# Substitutions in a nanobody designed against a ribonuclease P protein

The starting design was a nanobody (VHH) modelled with its third complementarity-determining region (CDR3) against the target, the ribonuclease P protein component from Eubacteriales.

Target sequence: MKRFPSMKSNEEFQHCYKKGKSYANAYFVMLIVENGLDYSRLGISCSKKVGNSVVRHGISRKLREIFRLHKEIKEGLDIVLVVRQKVAFASYSELEIAYLDLCSRHHILSNGEKF

Starting design: EVQLVESGGGLVQAGGSLRLFCAASGFTVSSYSMAWLRQAPGKRREWVADITIGGSTNYADSVKDRFTISRDNAKNTVSLQMNSLKPEDTAIYFCARAWFDGPFDDDLVDIGFDYWGQGTQVTVSS

Co-folded model of the target and the binder:
Amino acid sequence: MKRFPSMKSNEEFQHCYKKGKSYANAYFVMLIVENGLDYSRLGISCSKKVGNSVVRHGISRKLREIFRLHKEIKEGLDIVLVVRQKVAFASYSELEIAYLDLCSRHHILSNGEKF
Amino acid sequence: EVQLVESGGGLVQAGGSLRLFCAASGFTVSSYSMAWLRQAPGKRREWVADITIGGSTNYADSVKDRFTISRDNAKNTVSLQMNSLKPEDTAIYFCARAWFDGPFDDDLVDIGFDYWGQGTQVTVSS
């Protein structure tokens, strides 16, 4: 059974690129738009420049796990992560820190129970 | 309507120079990161240079110190000065507007840009 809330269509990605607010660091560009749902979704864009299909699939699996485990993220968002080449050489811990850095800059982290 | 129109391409001998221009309409070039990309026959499109909203410039290693990107806010244009041209620089050159501020790299070519020109051909003969 699929439990991961993912963005699926090219149209949804294009909407986020066109309307979304963005910040970047060395690992990702993160684009965010409000989606009108009661939960958030993750889209991952990973160029062939980052690695072969095995590497890209492994990166996607790590990012989905990071997204799933961080419940402090505001709900109701479509979040696109554009993966940069440096990610191919990053540990899980480095990816997690980079993800949360961008979440912080977007102001979408709760400080406990508040939102 | 957003349009980007490239010009200034042509045939040039190796070691020569060309200046490309990108005329923008429907938006203000200083409000966006702008880039030049190129596509050689049978190759994938690659990033060449960008100029950020703040005016910082970035270049691919293969063109660094030979090419200069600039923008003219009064004319609403972006240009690429190309010096010391090599046969490997032969390509169609595209001007593009970015979704988000730079700097860019080849890892963002596929999704970083929302509008493209039709391109201008640059051919460098030996």

Residues are numbered sequentially along each chain, without an antibody scheme. Binder Trp99 rested on the target's helical Tyr17 and Lys18. On the target's strands, Val29 and Leu31 met binder Phe100, Val29 also met binder Leu108, and Val82 met binder Ile111. Binder Asp107 lay against target Arg84 and Gln85, forming a salt bridge to the former and a hydrogen bond to the latter's backbone.

All structures and outcomes described here were computed, and none was measured in the laboratory. Each trial modified the best design so far, termed the baseline, and was compared with it.

## Trial 1: phenylalanine 100 to leucine, aspartate 107 to glycine, leucine 108 to isoleucine

These substitutions replaced both binder residues covering target Val29, along with the partner of target Arg84. The variant was a poorer predicted binder and could not be placed reliably. Losing an aromatic ring or the salt bridge could have been responsible, but the effects were not separated.

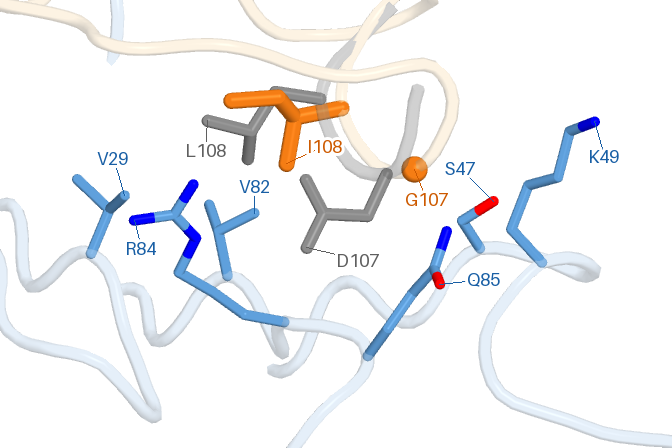
Aspartate 107 to glycine and leucine 108 to isoleucine, overlaid on the earlier pose, with old side chains gray, new ones orange and target residues, including Val29, Arg84 and Gln85, blue. Each close-up shows one of several predicted models, with close polar atoms joined by dashes; only those that persist from model to model count as bonds in the text.

## Trial 2: proline 103 to aspartate

Pro103 in CDR3 only grazed target Arg84. Aspartate here gave a poorer predicted binder, with no dependable pose. Although an acid might pair with arginine, proline's restraint on the loop may have mattered more.

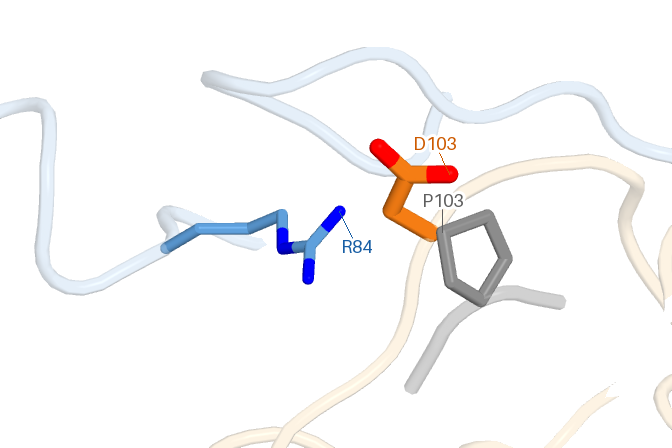
Proline 103 to aspartate, beside target Arg84.

## Trial 3: glycine 102 to valine

Gly102 in CDR3 had no persistent contact with the target. With valine, the design was a better predicted binder and became the baseline. Val102 settled against target Ala24 and Val29, while binder Phe100 gained contact with target Tyr17. The small branched side chain probably covered nonpolar strand surface that glycine had left open, and may also have stiffened the loop.

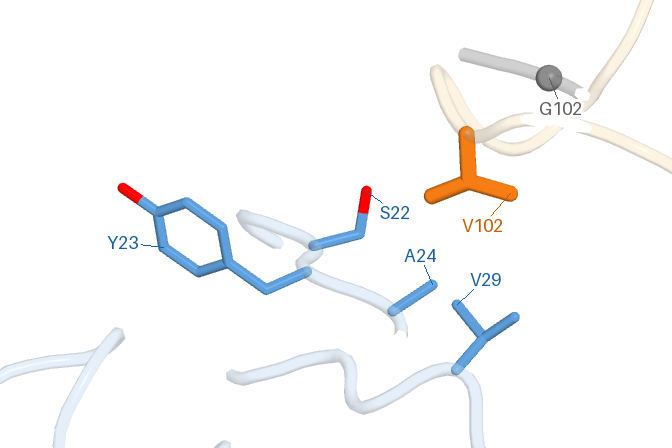
Glycine 102 to valine, with target Ser22, Tyr23, Ala24 and Val29.

## Trial 4: proline 103 to aspartate, alongside Val102

The same proline substitution was applied to the new baseline, where Pro103 still only brushed target Arg84. The result was again a poorer predicted binder. Asp103 hydrogen-bonded to that arginine through its backbone but formed no salt bridge, suggesting that the charge offered little in return for the proline ring.

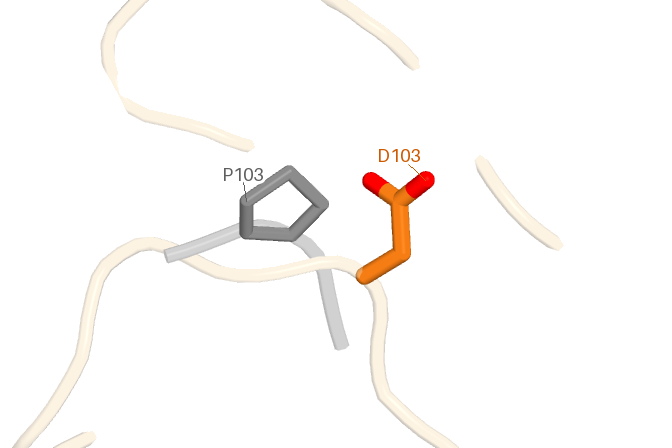
Proline 103 to aspartate, with no target residue near enough to draw.

## Trial 5: tryptophan 99 to leucine, phenylalanine 100 to tryptophan, aspartate 105 to glycine

In the baseline, binder Trp99 touched target Gln14, Tyr17 and Lys18, and binder Phe100 touched target Tyr17, Val29, Leu31 and Val82. Binder Asp105 scarcely reached target Arg84. Together the substitutions produced a better predicted binder, and all three were carried forward.

Trp100 lay against target Tyr17, Ser22, Val29 and Leu31 and hydrogen-bonded to the Tyr17 backbone. Leu99 retained only target Lys18, and Gly105 remained marginal. Binder Pro103 gained a backbone hydrogen bond to target Arg84, whereas binder Arg45 and Asp110 lost hydrogen bonds to target Lys49 and Ser47, respectively. Tryptophan offers a broad ring and an NH donor that phenylalanine lacks, a plausible advantage, although no single substitution could be credited.

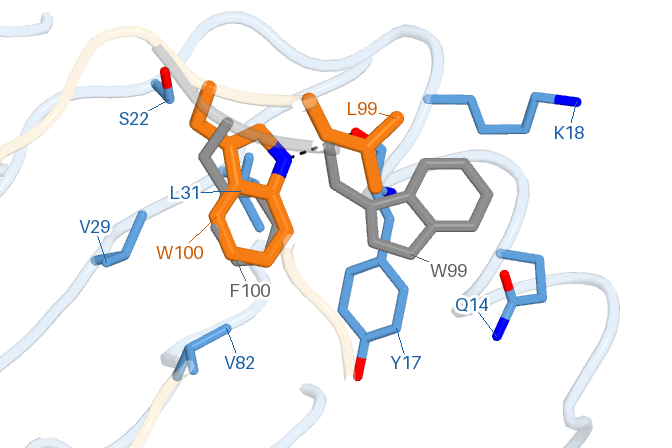
Phenylalanine 100 to tryptophan and tryptophan 99 to leucine, near target Tyr17, Lys18, Ser22, Val29 and Leu31.

## Trial 6: tryptophan 100 to proline, phenylalanine 104 to asparagine, glycine 105 to alanine

Binder Trp100 spanned the target's helix and strands, while binder Phe104 made a backbone hydrogen bond to target Arg84, which binder Gly105 just skimmed. This variant was a far poorer predicted binder, and its placement was uncertain. Proline could supply neither the indole's surface nor its hydrogen bond, though the other substitutions may also have distorted the loop.

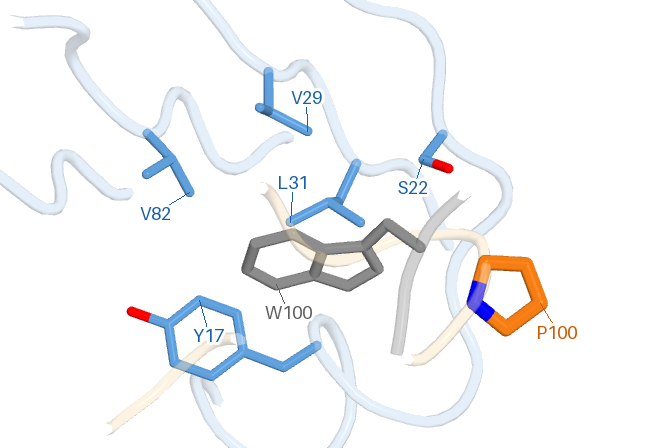
Tryptophan 100 to proline, overlaid on the earlier pose near target Tyr17, Val29 and Leu31.

## Trial 7: leucine 99 to isoleucine

Binder Leu99 leaned on target Lys18. Exchanging it for its isomer yielded a poorer predicted binder. Ile99 made only glancing contact with target Tyr17. Binder Trp100 lost its hydrogen bond and its contact with target Ser22, and binder Val102 lost target Val29. Branching closer to the backbone probably shifted the neighbouring stretch of CDR3.

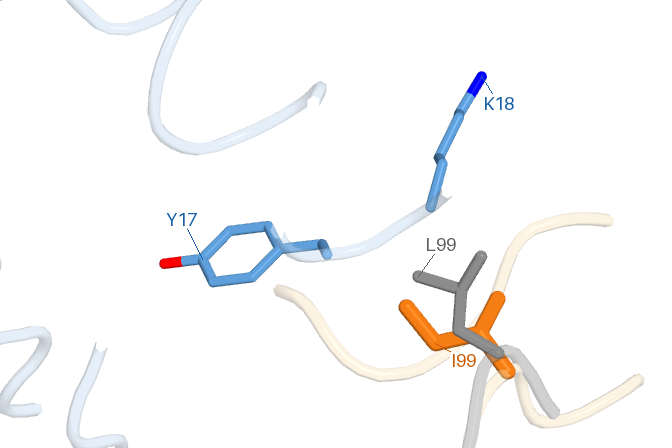
Leucine 99 to isoleucine, with target Tyr17 and Lys18.

## Trial 8: threonine 52 to serine, valine 109 to leucine, isoleucine 111 to valine

Neither Thr52 in CDR2 nor Val109 in CDR3 consistently touched the target, while binder Ile111 rested on target Val82. A better predicted binder emerged, and the baseline took on all three substitutions. Val111 now met target Tyr17, and binder Ser52 and Leu109 had no lasting contacts. The shorter valine may have fitted more easily beside the helix, but the contacts did not clearly explain the gain.

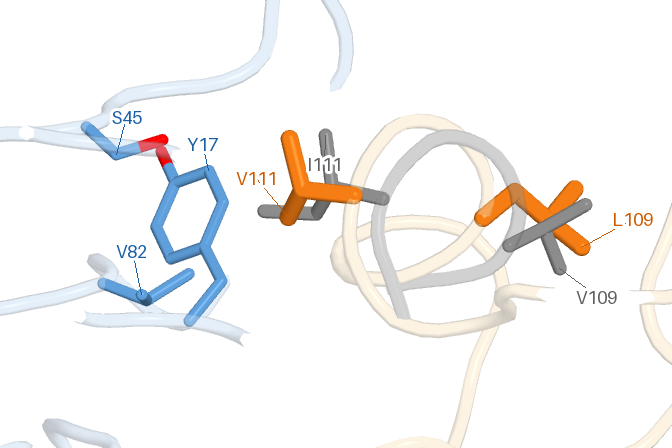
Isoleucine 111 to valine and valine 109 to leucine, with target Tyr17, Ser45 and Val82.

## Trial 9: valine 102 to tryptophan, aspartate 107 to glutamate, leucine 108 to tyrosine

In this baseline, binder Val102 touched target Ala24, binder Asp107 held target Arg84 and Gln85, and binder Leu108 sat among target Val29, Val82 and Arg84. Enlarging all three made the design a much poorer predicted binder. No reliable pose was obtained, possibly because the added bulk crowded a closely fitted surface.

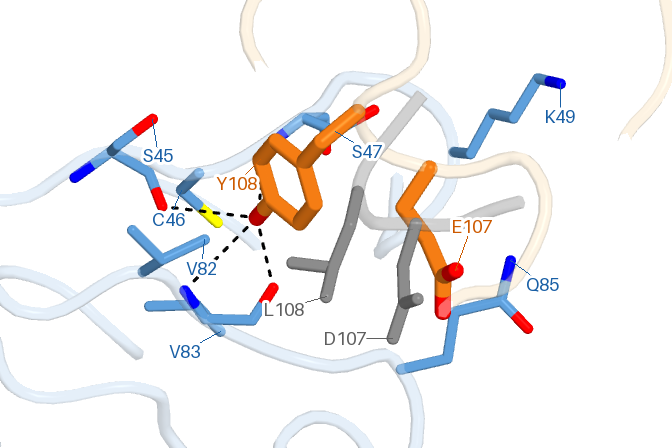
Leucine 108 to tyrosine and aspartate 107 to glutamate, near target Lys49, Val82 and Gln85.

## Trial 10: leucine 99 to methionine, tryptophan 100 to phenylalanine, aspartate 107 to tyrosine

Binder Leu99 touched target Tyr17 and Lys18, binder Trp100 bonded to the Tyr17 backbone, and binder Asp107 paired with target Arg84. The combination was a far poorer predicted binder, without a trustworthy placement. Earlier designs had accommodated Phe100, so losing the acid as well as the indole may explain the size of the decline.

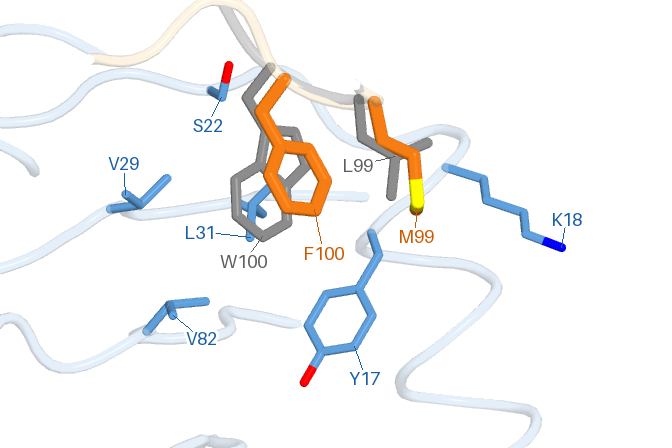
Tryptophan 100 to phenylalanine and leucine 99 to methionine, overlaid on the earlier pose near target Tyr17, Lys18 and Val29.

## Trial 11: leucine 99 to aspartate, aspartate 106 to asparagine, aspartate 107 to glycine

Binder Leu99 lay on the target helix, while binder Asp106 and Asp107 formed salt bridges with target Lys49 and Arg84, respectively. Replacing them left a much poorer predicted binder whose contacts could not be assigned. The likely costs were the removal of both bridges and the arrival of a charge at a nonpolar contact.

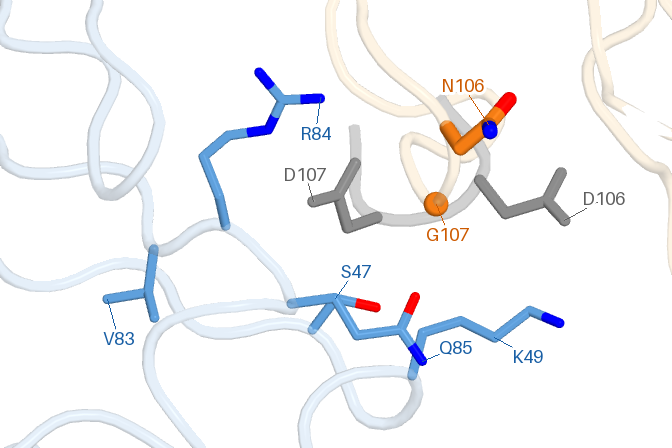
Aspartate 107 to glycine and aspartate 106 to asparagine, overlaid on the earlier pose near target Lys49, Arg84 and Gln85.

## Trial 12: valine 102 to phenylalanine, proline 103 to glutamate, leucine 108 to tyrosine

Binder Val102 and Leu108 fitted against the target strands, and the backbone of binder Pro103 bonded to target Arg84. Relative to the baseline, this was a far poorer predicted binder, with an unresolved pose. As in trial 9, aromatic rings at 102 and 108 may have been too large, and removing proline could have loosened the loop.

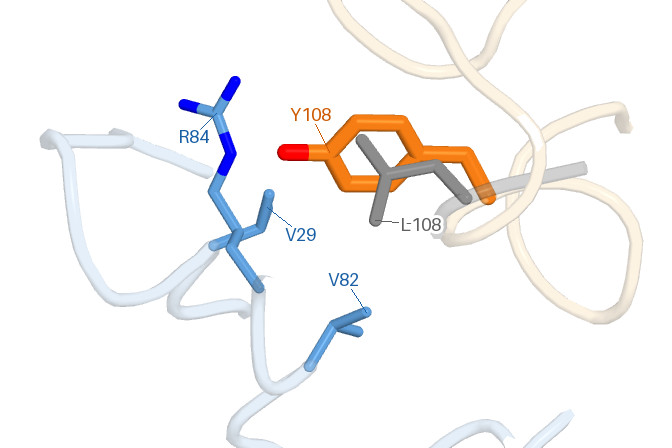
Leucine 108 to tyrosine, with target Val29, Val82 and Arg84.

## Trial 13: serine 33 to alanine

Ser33 in CDR1 made no sustained target contact. Alanine gave a comparable predicted binder and was not retained. It likewise stayed clear of the target, suggesting that the hydroxyl contributed little.

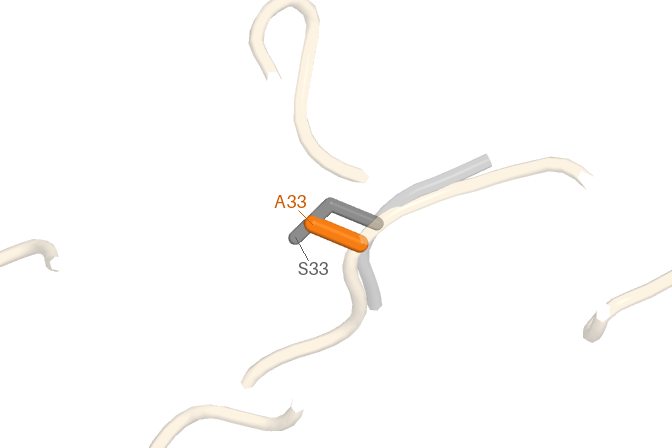
Serine 33 to alanine, with no target residue within drawing range.

## Trial 14: isoleucine 53 to proline, glycine 105 to aspartate, leucine 108 to glutamate

Ile53 in CDR2 had no regular target partner, binder Gly105 grazed target Arg84, and binder Leu108 covered target Val29, Val82 and Arg84. The substitutions resulted in a much poorer predicted binder that could not be positioned with confidence. Burying glutamate against two valines would probably be costly, although proline might also have disturbed CDR2.

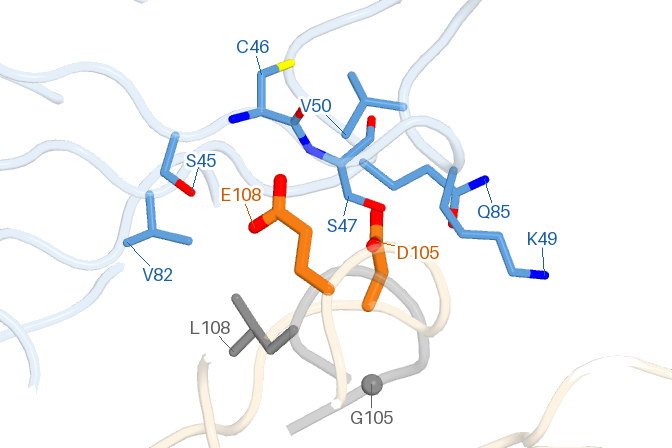
Leucine 108 to glutamate and glycine 105 to aspartate, overlaid on the earlier pose near target Lys49, Val82 and Gln85.

## Trial 15: aspartate 106 to glutamate

Binder Asp106 both lay against target Lys49 and formed a salt bridge with it. Lengthening the side chain by one methylene gave a poorer predicted binder. Glu106 kept the bridge but lost the packing, which suggested that reach mattered as well as charge.

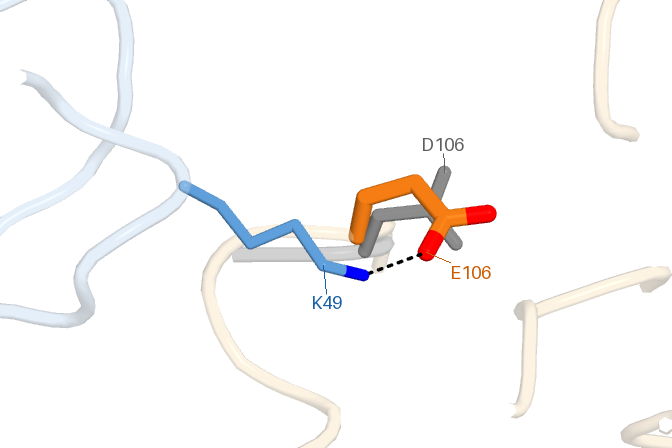
Aspartate 106 to glutamate, beside target Lys49.

## Trial 16: leucine 99 to arginine, aspartate 107 to threonine, valine 111 to glutamine

Binder Leu99 and Val111 both touched target Tyr17, and binder Asp107 engaged target Arg84 and Gln85. The variant was a poorer predicted binder.

Arg99 kept target Tyr17 but lost Lys18. Thr107 touched target Lys49, Val50 and Gln85 and preserved the bond to the Gln85 backbone, without a salt bridge. Gln111 met target Tyr17 and Val82 and hydrogen-bonded to target Ser45. Binder Arg45 regained its backbone bond to target Lys49, but binder Trp100 and Phe104 lost their hydrogen bonds. The new contacts apparently did not offset those lost at target Tyr17 and Arg84.

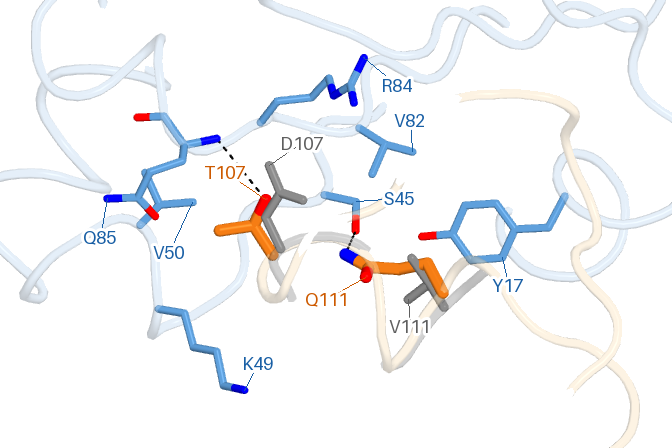
Aspartate 107 to threonine and valine 111 to glutamine, near target Tyr17, Ser45, Lys49, Arg84 and Gln85.

## The final design

The best design came from trial 8 and combined the substitutions of trials 3, 5 and 8. It was a far better predicted binder than the starting design, with a confidently modelled interface formed by CDR3.

Final design: EVQLVESGGGLVQAGGSLRLFCAASGFTVSSYSMAWLRQAPGKRREWVADISIGGSTNYADSVKDRFTISRDNAKNTVSLQMNSLKPEDTAIYFCARALWDVPFGDDLLDVGFDYWGQGTQVTVSS

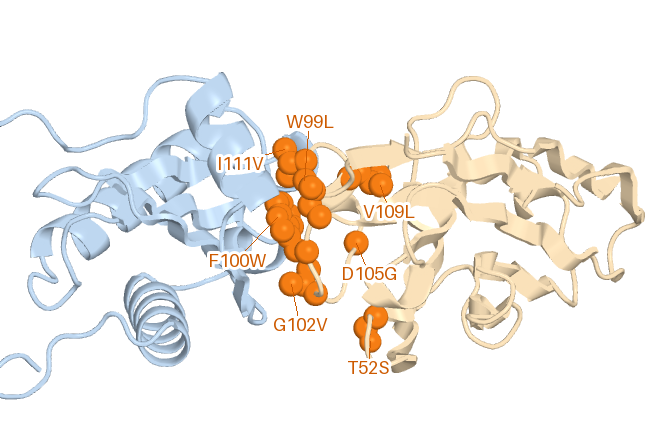
The final complex, with the target pale blue, the binder pale orange and side chains differing from the start as orange spheres.

## What the predictions favored

On the target's helix and strands, the predictions favored one large aromatic residue surrounded by compact aliphatic ones. Binder Trp100 covered target Tyr17, Ser22, Val29, Leu31 and Val82 and bonded to the Tyr17 backbone, supported by binder Leu99, Val102, Leu108 and Val111. Of these preferences, only valine over glycine at 102 and leucine over isoleucine at 99 were tested singly.

Opposite target Lys49 and Arg84, the predictions favored short acids at binder positions 106 and 107, together with backbone hydrogen bonds from binder Pro103 and Phe104 to the arginine.

Single substitutions argued against isoleucine at 99, aspartate at 103 and glutamate at 106 of the binder. Combined substitutions argued, less specifically, for avoiding aromatic bulk at 102 and 108, a charge at 108, and replacement of Trp100 or Asp107.